# Nanobody variants against a bacterial Wzt C-terminal domain-containing protein

Target sequence: MDVKLAVLADYSNVSKEGKLNILGIFDAIHCRVFPATHPQMQLVMRLEALPVETGQPKKIEVTLVDSDGKQLFGISGQLELKTIKPGEPIRNNNILQLNNIVFEKPGDYAFHILIGDDLKETVPLKVIQIT

Starting nanobody, numbered sequentially: QWQLVESGGGLVQAGGSLRLSCTASGFTSDIKAMGWYRQTAGNEREWVAFIYRSGLTLYADSVKGRFTISRDNAKNTVYLQMNSLKPEDTAVYYCAANKRGSVYLGPRANYYWGQGTPVTVSS

In silico complex, binder last:
């Protein structure tokens, strides 16, 4: 199971037709005072699995680390993809709501996305101090 | 002037072991993340492993359980212990350093790079 798309955004949804809508993609936030609380963002992922992986639950972990590799938080769960059309790759749109993230310092942060304990993608986030 | 110096490459039989090292010098501050990429002819550099200054380690699927990355922060040195080597591990191994700590799976122009150390695994 692989990550085909991973972005941070202000908002996203999946239409009734299964189309992924993403609004306000970003890779940086600007803060005056630290510690800084960012009220909300979404990590938007498109996952792809082989047909043989259907019905096999996979562990998914998302962690946010600072520039030293220290974890701010983590989310873990199980994901099971179901076949819609036989013989085609299985795709899933996964949207994580991330509220009230506290950044102690400016710097380069990253989301690490692990599936089955294997690192599949990183999503950088720059936290920039402004006056 | 900054420098990354790799060592420990060579020729080894399949199933054997090698230990790579990379020492960083000339940097004005601690390096946030260090790691290894590898490259075969005609291909892009492929991520192998990273280690953050905190000691957090990350591995590519193809080397997990066989390779171990470690770091001596006092010496700005990173090591790659490569066990159970396979002919598919044959490549030029590059040390990479990221002062900012953002880890990317693909190679980045803003990383600091060593000159590479060749590893050949014969069958």

Every structure and outcome here reflects how a prediction model saw the interface, and none was measured at the bench.

## Binder positions 58, 99 and 103

Design 1 introduced p.Leu58Asn into CDR2 and was predicted to be severely damaging relative to the starting baseline. Binder Leu58 had rested against target His112 and Leu119, whereas the variant could not be placed reliably. A polar amide probably suited this hydrophobic contact poorly.

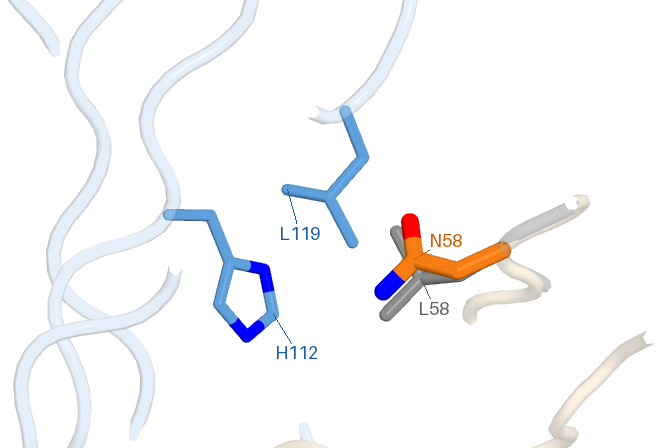
Mutation p.Leu58Asn on the baseline pose near target His112 and Leu119, with the old side chain gray, the new one orange and target residues blue. These views use one predicted model apiece and draw its polar contacts as dashes; the discussion ignores those that don't recur across predictions.

Design 2, p.Val103Pro in CDR3, was also predicted to be strongly damaging. The backbone of binder Val103 had hydrogen-bonded to target Thr122, and no dependable pose remained. Proline restricts the backbone, which may have been awkward for the loop in this sequence context.

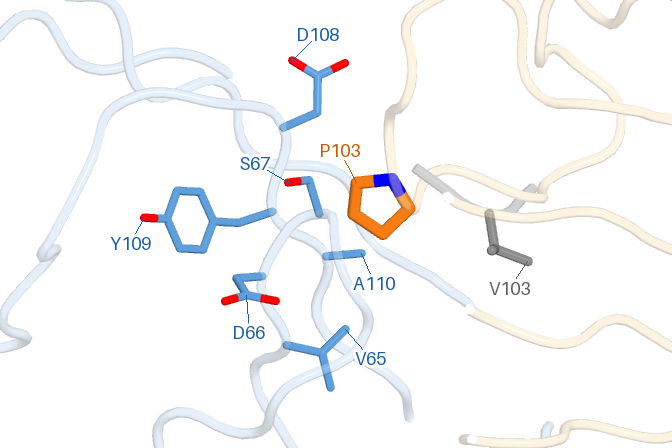
Mutation p.Val103Pro overlaid on the baseline pose, with target Val65 to Ser67 and Asp108 to Ala110.

Design 3 combined p.Leu58Asn and p.Val103Pro, a pairing predicted to be highly damaging. With the binder residues facing target His112, Leu119 and Thr122 changed together, placement was again uncertain. Neither mutation compensated for the other.

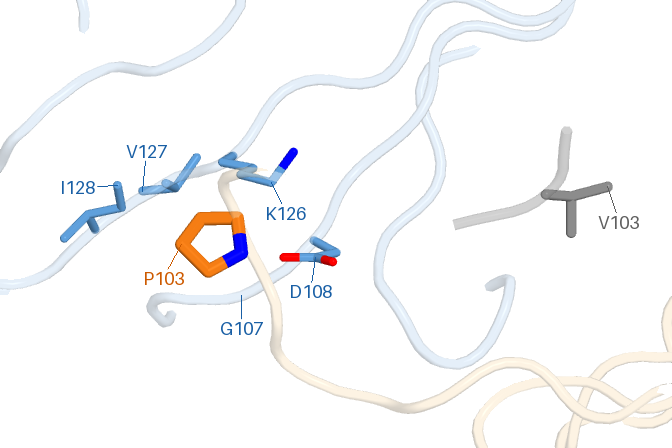
The double mutant's p.Val103Pro on the baseline pose, with target Asp108, Lys126 and Ile128.

Design 4 paired p.Lys99Thr with p.Val103Pro in CDR3. It was predicted to be advantageous and became the baseline. Binder Pro103 kept the backbone hydrogen bond to target Thr122, and binder Tyr52 gained contact with target Val65. Since proline alone had been harmful, Thr99 apparently made it acceptable. Neither lysine nor threonine at 99 touched the target consistently, suggesting an indirect effect on loop shape.

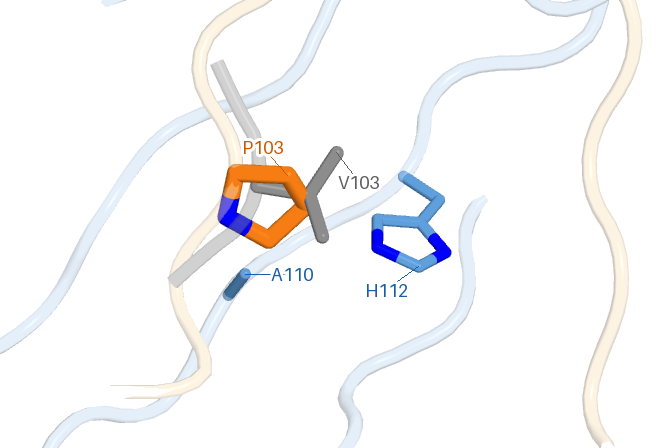
Mutation p.Val103Pro beside target Ala110 and His112.

## CDR3 near target Asp108

Design 5 carried p.Arg100Trp and p.Gly101Ser, which together were predicted to be very damaging. Binder Arg100 had formed a salt bridge with target Asp108, despite the nearby positive charge of target Lys126, while binder Gly101 only grazed target Ser67. No reliable pose emerged. Lost charge, added bulk or reduced flexibility could each have been responsible.

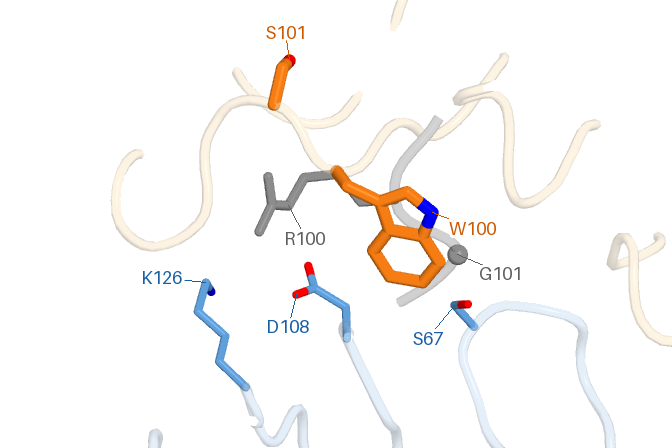
Mutations p.Arg100Trp and p.Gly101Ser on the baseline pose, with target Ser67, Asp108 and Lys126.

## CDR1 and CDR2 around target Asp68 and His112

In design 6, the CDR2 mutation p.Leu56Ile was predicted to be severely damaging. Binder Leu56 had lain against target Gly69; isoleucine reached both Gly69 and Lys70, but the pose moved. Binder Tyr52 lost contact with target Val65 and Ser67, and binder Ser54 lost its main-chain hydrogen bond to the backbone of target Asp68. Isoleucine branches closer to the backbone and may have pushed CDR2 out of position.

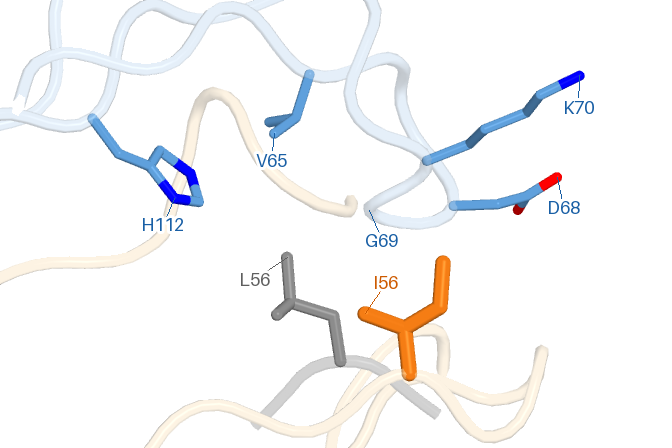
Mutation p.Leu56Ile with target Val65, Asp68, Gly69, Lys70 and His112.

Design 7 made p.Lys32Tyr in CDR1, and the prediction marked it as strongly damaging. Binder Lys32 had formed a salt bridge with target Asp68, which a neutral ring cannot replace. That loss, perhaps with crowding, may explain why the variant had no trustworthy placement.

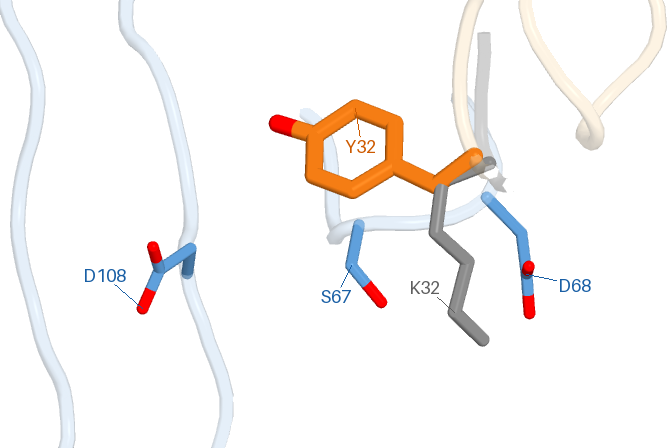
Mutation p.Lys32Tyr on the baseline pose, with target Ser67, Asp68 and Asp108.

Design 8, p.Arg53Asn in CDR2, was predicted to be highly damaging. Binder Arg53 had only brushed target Asp68, so its contacts did not explain the loss of a reliable pose. Its positive charge may have attracted the acidic loop from a distance.

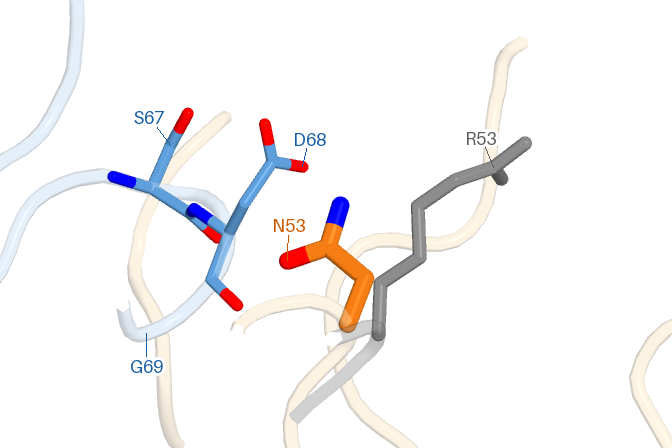
Mutation p.Arg53Asn on the baseline pose, with target Ser67, Asp68 and Gly69.

For design 9, p.Leu58Val, the predicted effect was very damaging. Both side chains touched target Leu119, and the only contact lost was between binder Tyr52 and target Ser67, little to account for so large a drop. Taken with the asparagine variant, this suggested that position 58 needed leucine's reach as well as its hydrophobicity.

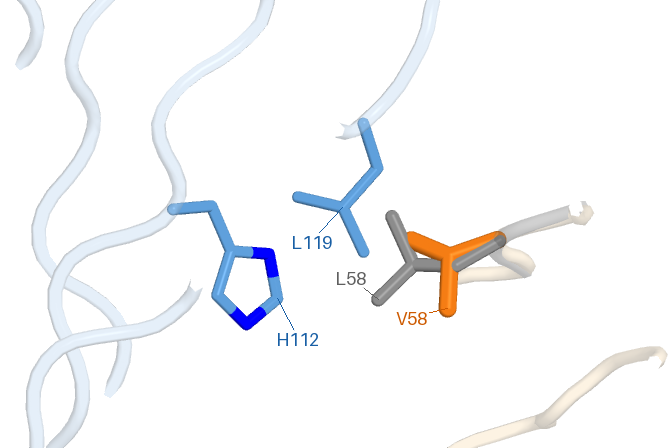
Mutation p.Leu58Val beside target His112 and Leu119.

Design 10 joined p.Tyr52Ser in CDR2 with the reversion p.Pro103Val and was predicted to be severely damaging. Binder Tyr52 had covered target Val65, Ser67, Asp68, Gly69 and His112, hydrogen-bonding to the histidine, while binder Pro103 bonded to target Thr122. The variant's placement was unresolved. Serine was probably too small to replace the ring, although the reversion could also have contributed.

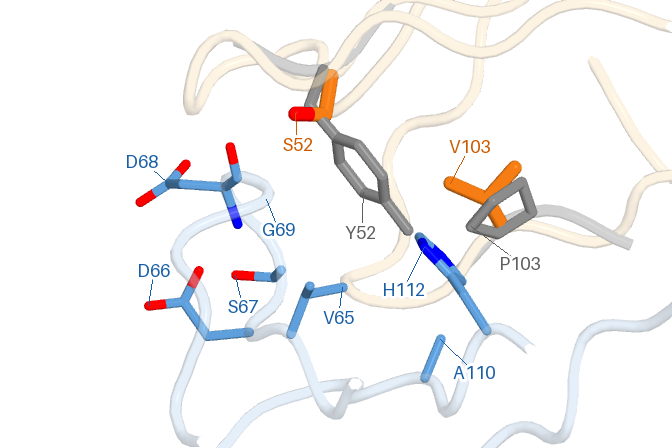
Mutations p.Tyr52Ser and p.Pro103Val on the baseline pose, with target Val65 to Gly69, Ala110 and His112.

Design 11 introduced p.Ala33Val in CDR1, which was predicted to be advantageous and was carried forward. Neither residue contacted the target consistently. Elsewhere, binder Ser102 gained a hydrogen bond to the backbone of target Tyr109 and contact with target Pro124. The larger side chain may have supported CDR3 from within the nanobody.

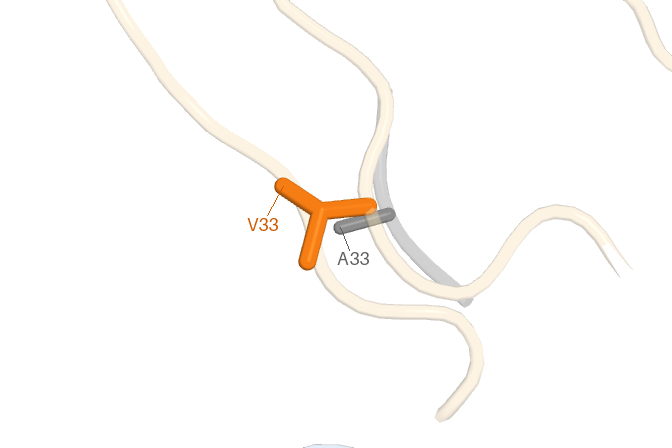
Mutation p.Ala33Val, with no target residue near enough to draw.

In design 12, p.Lys32Ile and p.Ser54Pro were jointly predicted to be strongly damaging. Binder Lys32 had touched target Ser67 and paired with Asp68, while binder Ser54 had hydrogen-bonded to the target Asp68 backbone and rested on Gly69. No convincing pose was found. Isoleucine removed a charge and proline removed both a hydroxyl and a backbone NH, so either could have undone the hold on this loop.

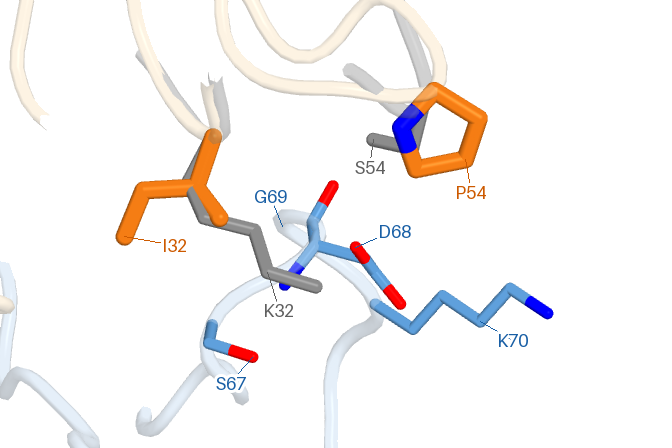
Mutations p.Lys32Ile and p.Ser54Pro on the baseline pose, with target Ser67 to Lys70.

## CDR3 along the target strands

Design 13, p.Leu105Glu, was predicted to be damaging. Binder Leu105 had lain across target Leu119, Glu121 and Thr122. Glutamate instead formed a salt bridge with target Lys126 while approaching the like-charged Asp108. Binder Pro103 gained contact with target His112 but lost its bond to Thr122, and binder Ser102 left target Pro124. The new ion pair apparently did not repay these losses.

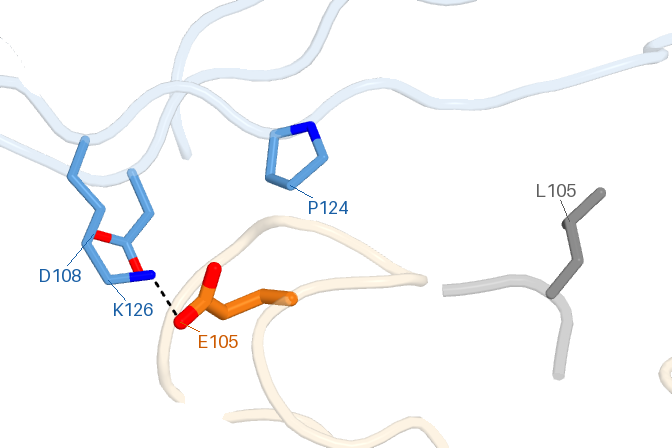
Mutation p.Leu105Glu, with the baseline binder laid onto the new pose near target Asp108, Pro124 and Lys126.

Design 14 made p.Ser102Val. Predicted to be advantageous, it became the baseline. Valine gave up serine's hydrogen bond to the target Tyr109 backbone, kept contact with Pro124 and added contact with Asp108. Binder Leu56 also reached target Val65. Nonpolar bulk seemed to be worth more here than the hydroxyl.

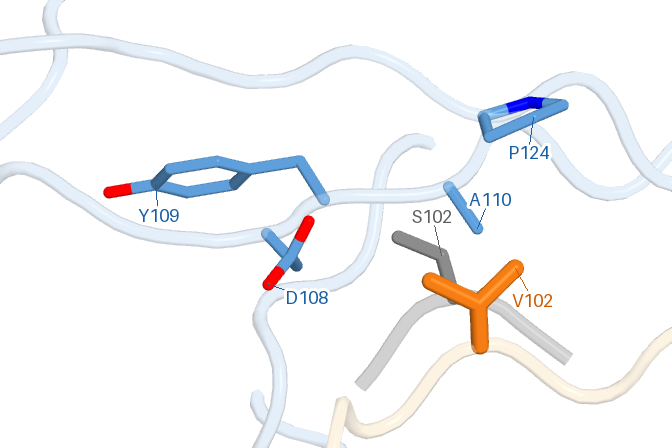
Mutation p.Ser102Val with target Asp108, Tyr109, Ala110 and Pro124.

In design 15, p.Tyr104His was predicted to be damaging. Binder Tyr104 had only skimmed target Thr122 and Pro124, and histidine skimmed Thr122 alone. Binder Leu56 lost target Val65, and binder Leu105 lost target Thr122. The larger ring may have helped position the loop, since its direct contacts explained little.

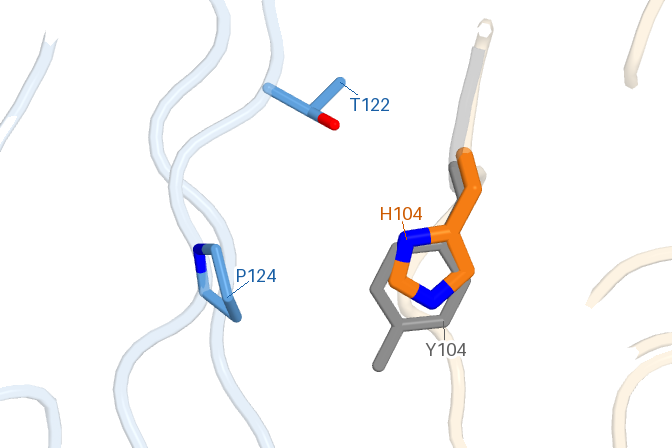
Mutation p.Tyr104His near target Thr122 and Pro124.

## The whole interface

Design 14 was the best overall, and its mutations p.Ala33Val, p.Lys99Thr, p.Ser102Val and p.Val103Pro were together predicted to be highly advantageous over the start.

Final sequence: QWQLVESGGGLVQAGGSLRLSCTASGFTSDIKVMGWYRQTAGNEREWVAFIYRSGLTLYADSVKGRFTISRDNAKNTVYLQMNSLKPEDTAVYYCAANTRGVPYLGPRANYYWGQGTPVTVSS

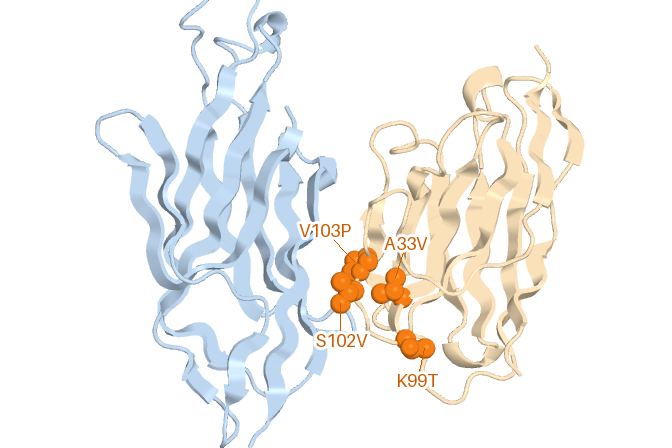
The final complex, with the target pale blue, the binder pale orange and side chains differing from the start as orange spheres.

At the target's Asp68 loop, the predictions favored positive binder residues at 32 and 53, tyrosine at 52 spanning to target His112, and a hydrogen-bonding serine at 54. They favored leucine at binder position 56 against target Val65 and Gly69, and hydrophobic cover for target Leu119 from binder Trp47, Leu58 and Leu105. Binder Arg100 paired with target Asp108, while framework Asp61 and Lys64 paired with target Lys120 and Asp118, respectively; the framework positions were never varied.

In CDR3, the predictions preferred valine at 102, tyrosine at 104, and proline at 103 only alongside Thr99, with apparently indirect support from Val33 in CDR1. They disfavored β-branched replacements at 56 and 58, asparagine at 58, glutamate at 105, and removing positive charge near target Asp68.